The target was a plasmid stabilization system protein, or possibly one domain of it: MKVFLSELAETKLLKLCEYLSENWNLKTRDKFITKLTEKIKQISIEPNSCQKSSEFDNLYKCVVTKQTSFFYRIKEEKKEIEIITIFDTRQHPEKLKKDID

The starting binder was a nanobody: EVQLLESGGGEVQPGGSLRLSCAASGFTFSDNAMSWYRQAPGKQREWVSTISRIGFTLYAESVKGRFTISRDNAKNTLYLQMSSLRAEDTAVYYCAKAKRKGMSYGVSEDDIDYWGQGTLVTVKP

Backbone model:
């Protein structure tokens, strides 16, 4: 199944990659990208393999690292998975609701 | 008019390297994800790599660790650095422009609105 990163998810990814490069190192950023890519491949094959959200209808949460998850919906008519946002688990939960709604 | 012009293809020995370029015009290059696809003789065109407008990269498993996609937004140019080339990498390589500002992971050509003419890469037996 095709996986599409929304413009919001892409923007969040940019900011996270910049943070990792500036405050850690390029190796840490690259490890994150590798883990992200592995999770994207996983859901492309098994769309229901990540945890379904109890808070939001038709939303799945996929953990990438201890601090970072992404959230996606399955658009069955298009046979497409859309990654809505990437979220740092240390951020206030209200910010997640804005991304989803 | 959108134009994508690939160059840098040629013949190379197994284990060799090539750098492909794609000169882009007719659109705001920095606003779009860009991809490389390839088509071997008698086979379907397959996705190779994508780079987002912000520099995030994705690779097909068959090329991961050997190919590096990059972009130079100041020169409106997409690159594919290919190393450790194998006979199975022989194909026509296409530069592709995504329709949407986000990026797709996978093989679906439905997200592509413009293609280059292709450049042939031949890895000798």

Residues are numbered sequentially along each chain, not by an antibody scheme. All structures and outcomes here were computed, so they are plausible predictions that no measurement has checked.

The site combined a target strand, Val3 to Leu5, with neighbouring helices. In the binder's CDR3, Met103 and Tyr105 made backbone hydrogen bonds to that strand, while Arg100 and Asp111 formed salt bridges with target Glu80 and Lys2. In CDR2, Ser52 and Arg53 met an acidic patch formed by target Glu7 and Glu10, and Ile54 and Phe56 covered hydrophobic helix residues. Framework Glu61 paired with target Lys41. Each trial edited the best design so far, called the template.

The first trial changed Ala98 to Glu and Val107 to Ile, and the binder was now predicted to bind the target more readily. Neither CDR3 position had held a steady contact. Ile107, one carbon larger, reached target Val3, while Glu98 grazed target Phe4. Binder Tyr105 also gained a hydrogen bond to target Thr37, though Arg53 lost its salt bridge to target Glu10. The credit could not be divided, and both edits entered the template.

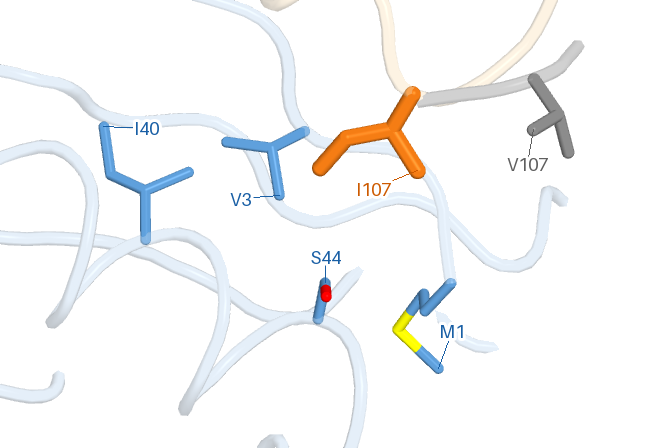
Val107 to Ile beside target Met1, Val3, Ile40 and Ser44, with the old side chain gray, the new one orange and target residues blue. Here and below, any dashes link polar atoms that lie close in one sampled model; the discussion ignores those that don't recur across predictions.

The predicted effect of Gly102 to Phe with Met103 to Leu was weaker binding. Leu103 kept methionine's contacts with target Leu5 and took over Gly102's backbone hydrogen bond to target Glu10. Phe102 lay against target Glu7 and Glu10, and binder Ser52 lost its hydrogen bond. An aromatic ring may have suited that acidic patch poorly, although either edit could have been responsible.

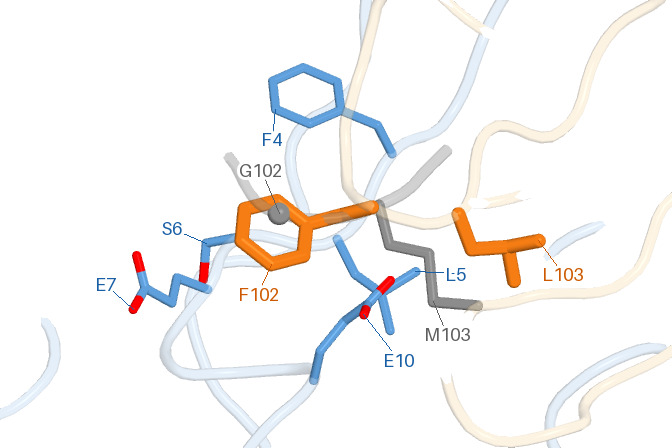
Gly102 to Phe and Met103 to Leu near target Phe4, Leu5, Glu7 and Glu10.

Against the template, the variant with Glu98 to Ile and Asp111 to Arg lost heavily on predicted affinity. Both acids had been near target Phe4, and Asp111 sat close to target Glu80, where a positive charge might have seemed welcome. The variant could not be placed reliably on the target, so no new contacts explained the loss.

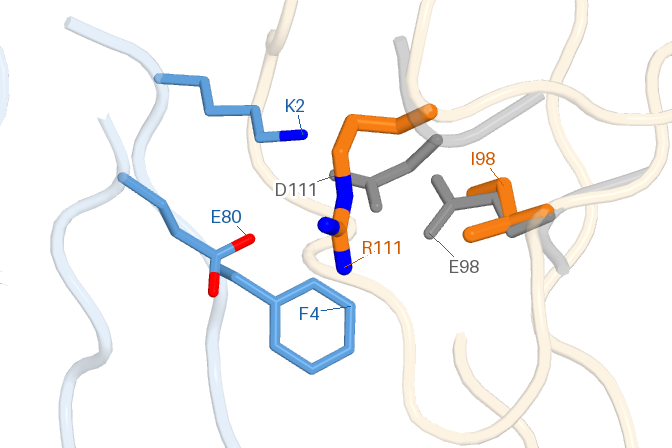
Glu98 to Ile and Asp111 to Arg, overlaid on the template's pose, with target Lys2, Phe4 and Glu80.

When Arg53 to His went into CDR2, modelled affinity fell. Arginine had formed a salt bridge with target Glu7, whereas histidine rested against that residue and hydrogen-bonded to target Glu10. A shorter, mostly neutral side chain was probably a poorer partner for two carboxylates.

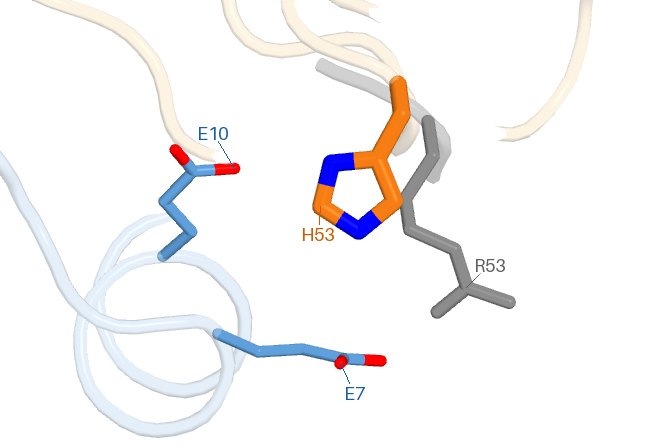
Arg53 to His beside target Glu7 and Glu10.

For Ser52 to Arg with Ser108 to Val, the computed verdict was much worse. Ser52 had hydrogen-bonded to target Glu10, and Ser108 in CDR3 had brushed target Lys2. No dependable complex emerged. Arginine may have been too large for serine's place despite its complementary charge, but the trial did not separate the edits.

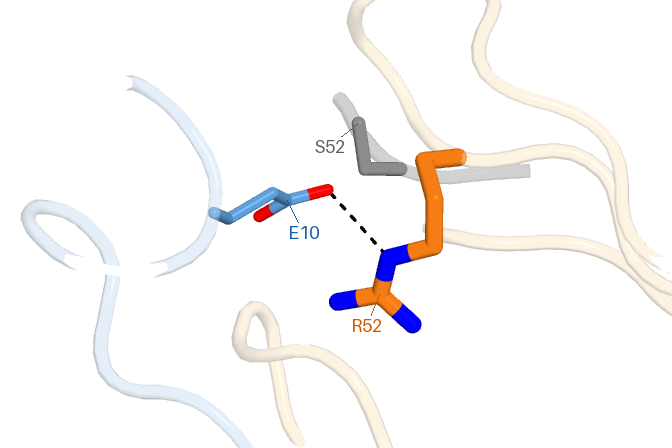
Ser52 to Arg beside target Glu10.

With Gly55 changed to Pro, the binder was expected to bind less readily. Glycine had lightly touched target Leu14, and proline made no lasting contact. Nearby in CDR2, Ser52 lost its hydrogen bond and Arg53 switched from target Glu7 to Glu10. Proline restricts the backbone, so it may have disturbed how the loop presented these neighbours.

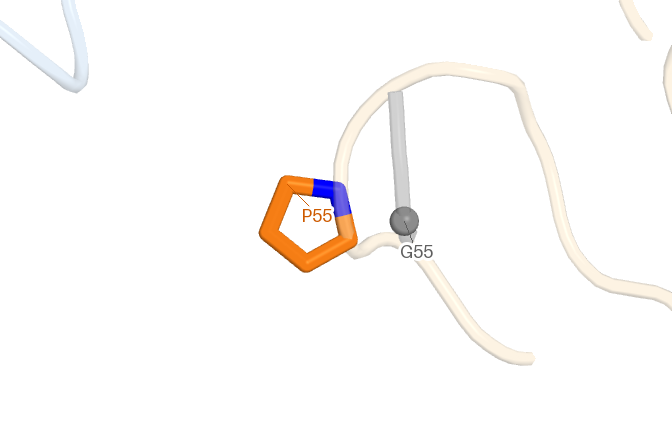
Gly55 to Pro, with the old binder overlaid on the new pose and no target residue near enough to draw.

The likely effect of Ser52 to Ile, as modelled, was weaker binding. Isoleucine has no hydroxyl, and the hydrogen bond to target Glu10 gave way to a glancing contact. The binder shifted, with Ile54 leaving target Thr11 and Phe56 leaving target Leu14. A small polar residue seemed to fit here better than a branched hydrophobic one.

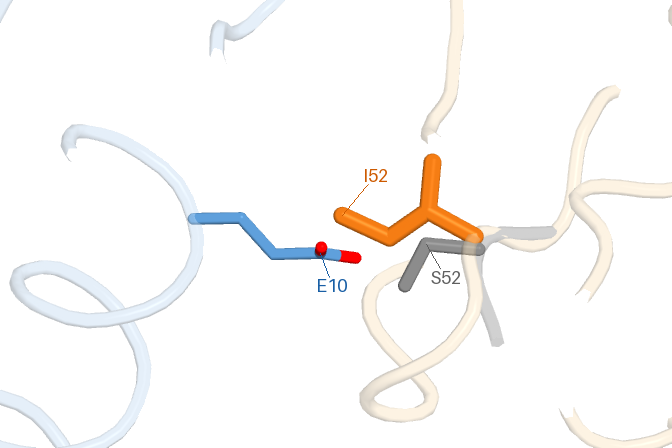
Ser52 to Ile near target Glu10, with the old binder overlaid on the new pose.

Compared with the template, the Gly102 to Ile variant lost on computed affinity. Isoleucine gained contact with target Leu5, but the backbone hydrogen bond to target Glu10 passed to binder residue 103, and Ser52 lost its own bond to that glutamate. The same rearrangement had accompanied Phe102, suggesting that bulk here unsettled the polar contacts.

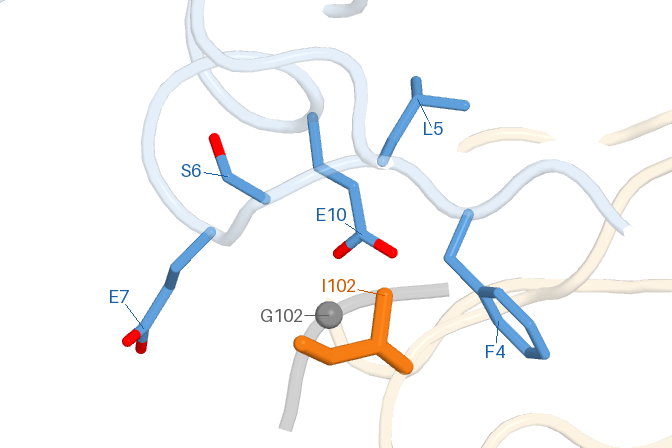
Gly102 to Ile among target Phe4, Leu5, Ser6, Glu7 and Glu10.

Putting Arg100 to Tyr into CDR3 lowered predicted affinity. Arginine had lain against target Phe4 and paired with target Glu80, despite the nearby positive charge of target Lys2. Tyrosine could in principle stack on the ring but could not supply the salt bridge. That explanation remained tentative because the variant's placement was uncertain.

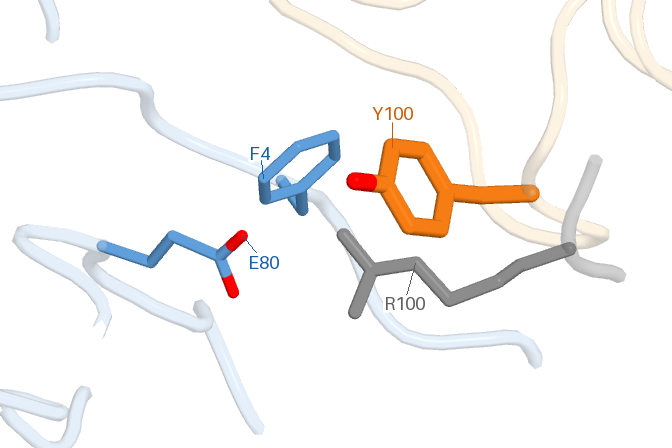
Arg100 to Tyr beside target Phe4 and Glu80.

For Ile112 to Asp, the computed verdict was much better. This CDR3 position had no steady target contact before or after, so direct contacts did not explain the gain. The binder settled differently: Arg53 traded its salt bridge with target Glu7 for one with Glu10 and hydrogen-bonded to target Thr11, Glu61 pressed against target Lys41, and Ser52 gave up its hydrogen bond. Aspartate may have acted through the loop's shape or charge. The edit joined Glu98 and Ile107 in the template.

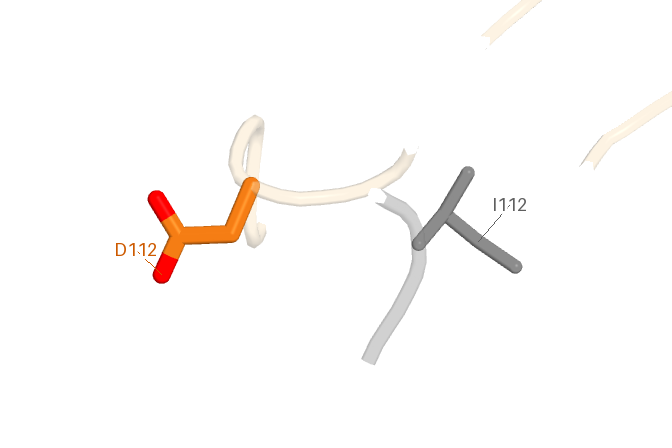
Ile112 to Asp, with the old binder overlaid on the new pose and no target residue near enough to draw.

Carrying Ser52 to Tyr and Phe56 to Met, the binder was predicted to bind far less readily. Ser52 had by now only skimmed target Glu10, while Phe56 covered target Leu13, Cys17 and Ile33. The variant had no trustworthy bound arrangement. Crowding at position 52, loss of the rigid ring at 56, or both could have been to blame.

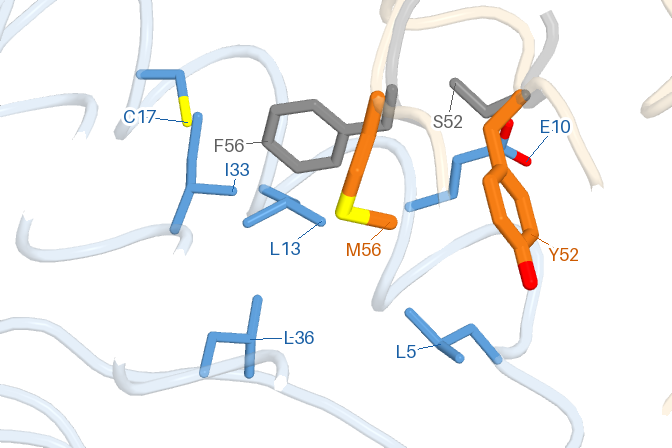
Ser52 to Tyr and Phe56 to Met, overlaid on the template's pose, near target Glu10, Leu13, Cys17 and Ile33.

The expected effect of Tyr105 to Leu was much weaker binding. Leucine preserved the backbone hydrogen bond to target Val3 and touched target Val3, Leu5 and Ile40, but lacked tyrosine's contacts with target Lys41 and Ser44. The binder moved, breaking Glu61's salt bridge to target Lys41 and Arg53's hydrogen bond to target Thr11. Hydrophobicity alone apparently could not replace tyrosine's reach from strand to helix.

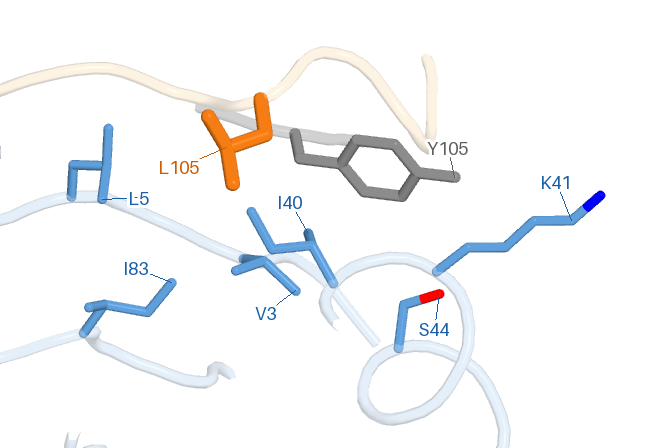
Tyr105 to Leu among target Val3, Leu5, Ile40, Lys41 and Ser44.

Against the template, the Ser108 to Gly variant lost by a wide margin on modelled affinity. Serine had rested on target Lys2, and glycine gave up that contact. Binder Asp113 gained a salt bridge to the lysine, but the links from Arg53 to target Thr11 and from Glu61 to target Lys41 disappeared. Glycine may also have made CDR3 too flexible.

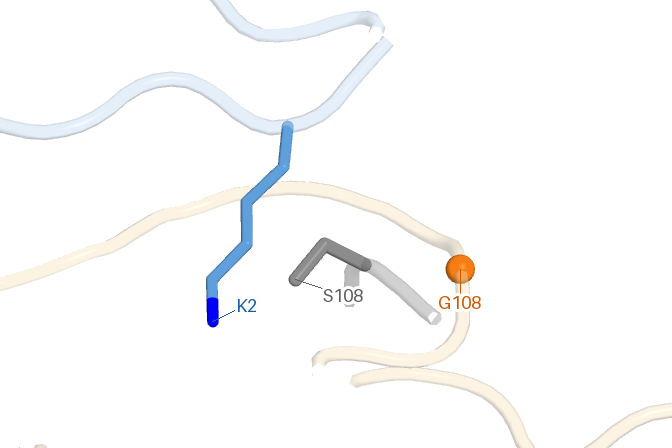
Ser108 to Gly beside target Lys2.

When Arg100 to Lys was introduced, predicted affinity fell sharply. The charge was unchanged, yet no convincing complex formed. Arginine's flat guanidinium group can lie against a ring such as target Phe4 while hydrogen-bonding to a carboxylate such as target Glu80. Since tyrosine offered flatness and lysine offered charge, the position plausibly needed both.

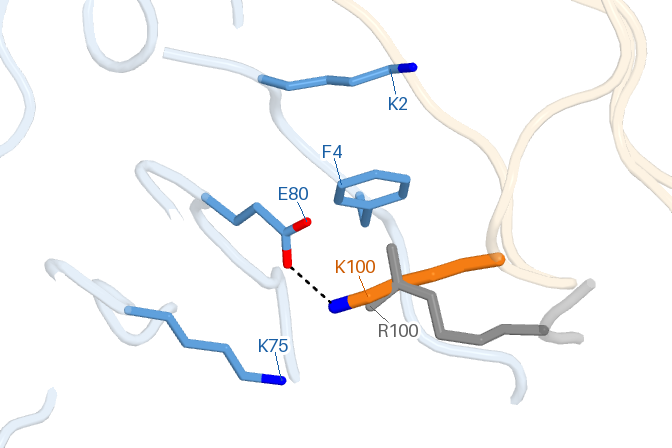
Arg100 to Lys near target Lys2, Phe4, Lys75 and Glu80.

For Leu58 to Val with Gly106 to Leu, the prediction was much worse. In CDR2, the shorter valine lost leucine's contact with target Thr37. In CDR3, Gly106 had grazed target Lys2, whereas Leu106 met target Ser44. The binder shifted and lost its bonds from Arg53 to target Thr11 and from Glu61 to target Lys41. Neither edit could be singled out.

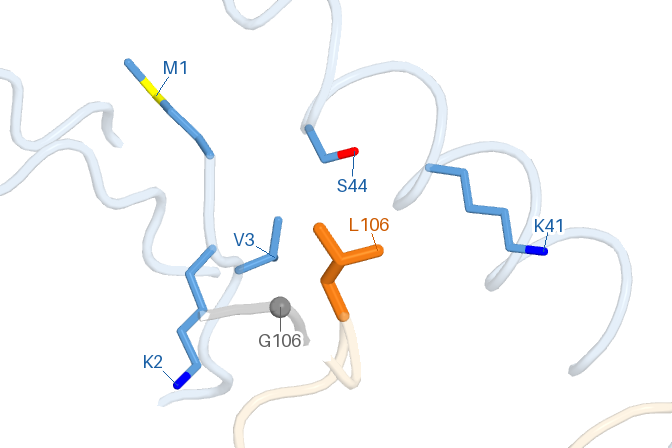
Gly106 to Leu near target Met1, Lys2, Val3, Lys41 and Ser44.

With Arg53 to Phe and Phe56 to Gly, the binder was computed to bind far less readily. Phe53 spread over target Leu5, Glu10, Leu13 and Leu14 but lacked arginine's salt bridge and hydrogen bond. Gly56 only brushed target Ile33 and Thr37, and the binder changed position. The new hydrophobic contacts apparently did not repay what the two edits removed.

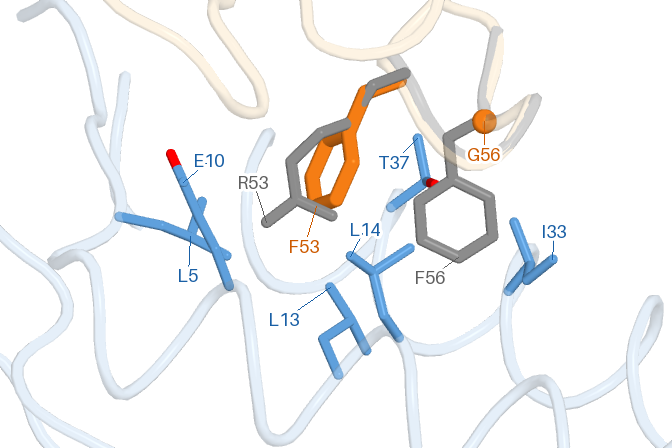
Arg53 to Phe and Phe56 to Gly near target Leu5, Glu10, Leu13, Leu14 and Ile33, with the old binder overlaid on the new pose.

The predicted effect of Gly102 to Phe with Tyr105 to Phe was much weaker binding. Gly102 had lain lightly along target Phe4 to Glu7 and Glu10, probably with little room for a ring. Tyr105, which spanned target Val3, Ile40, Lys41 and Ser44, lost only its hydroxyl. With two edits and no reliable placement, the value of that hydroxyl stayed unknown.

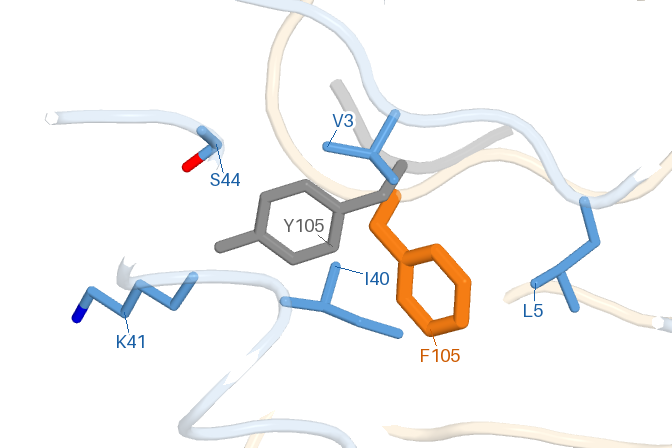
Tyr105 to Phe among target Val3, Leu5, Ile40, Lys41 and Ser44.

The best design overall carried Ala98 to Glu, Val107 to Ile and Ile112 to Asp: EVQLLESGGGEVQPGGSLRLSCAASGFTFSDNAMSWYRQAPGKQREWVSTISRIGFTLYAESVKGRFTISRDNAKNTLYLQMSSLRAEDTAVYYCAKEKRKGMSYGISEDDDDYWGQGTLVTVKP

It was predicted to bind far better than the starting nanobody, with moderate confidence in its interface. In this complex, Glu98 lay against target Phe4 and formed a salt bridge with target Lys2.

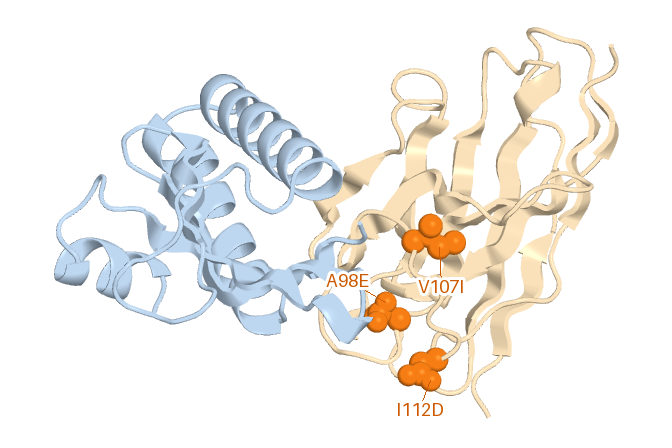
The whole final complex, with the target pale blue, the binder pale orange and the side chains that differ from the start as orange spheres.

The predictions favored a binder whose CDR3 paired its backbone with the target strand at positions 103 and 105. Around that pairing, they preferred tyrosine at 105 to reach the helix, arginine at 100 for target Phe4 and Glu80, glycine at 102 and serine at 108. On the helices, they favored Arg53 for target Glu10 and Thr11, a small Ser52, hydrophobic Ile54, Phe56 and Leu58, and acidic Glu61 opposite target Lys41, although those last four were never edited alone. The gains came from CDR3 positions that began without steady contacts: Glu98 and Ile107 together, and Asp112. The changes to avoid were bulk at 52 or 102, proline at 55, glycine at 108, leucine at 105 and replacement of either Arg53 or Arg100, where even lysine at 100 was predicted to bind far worse.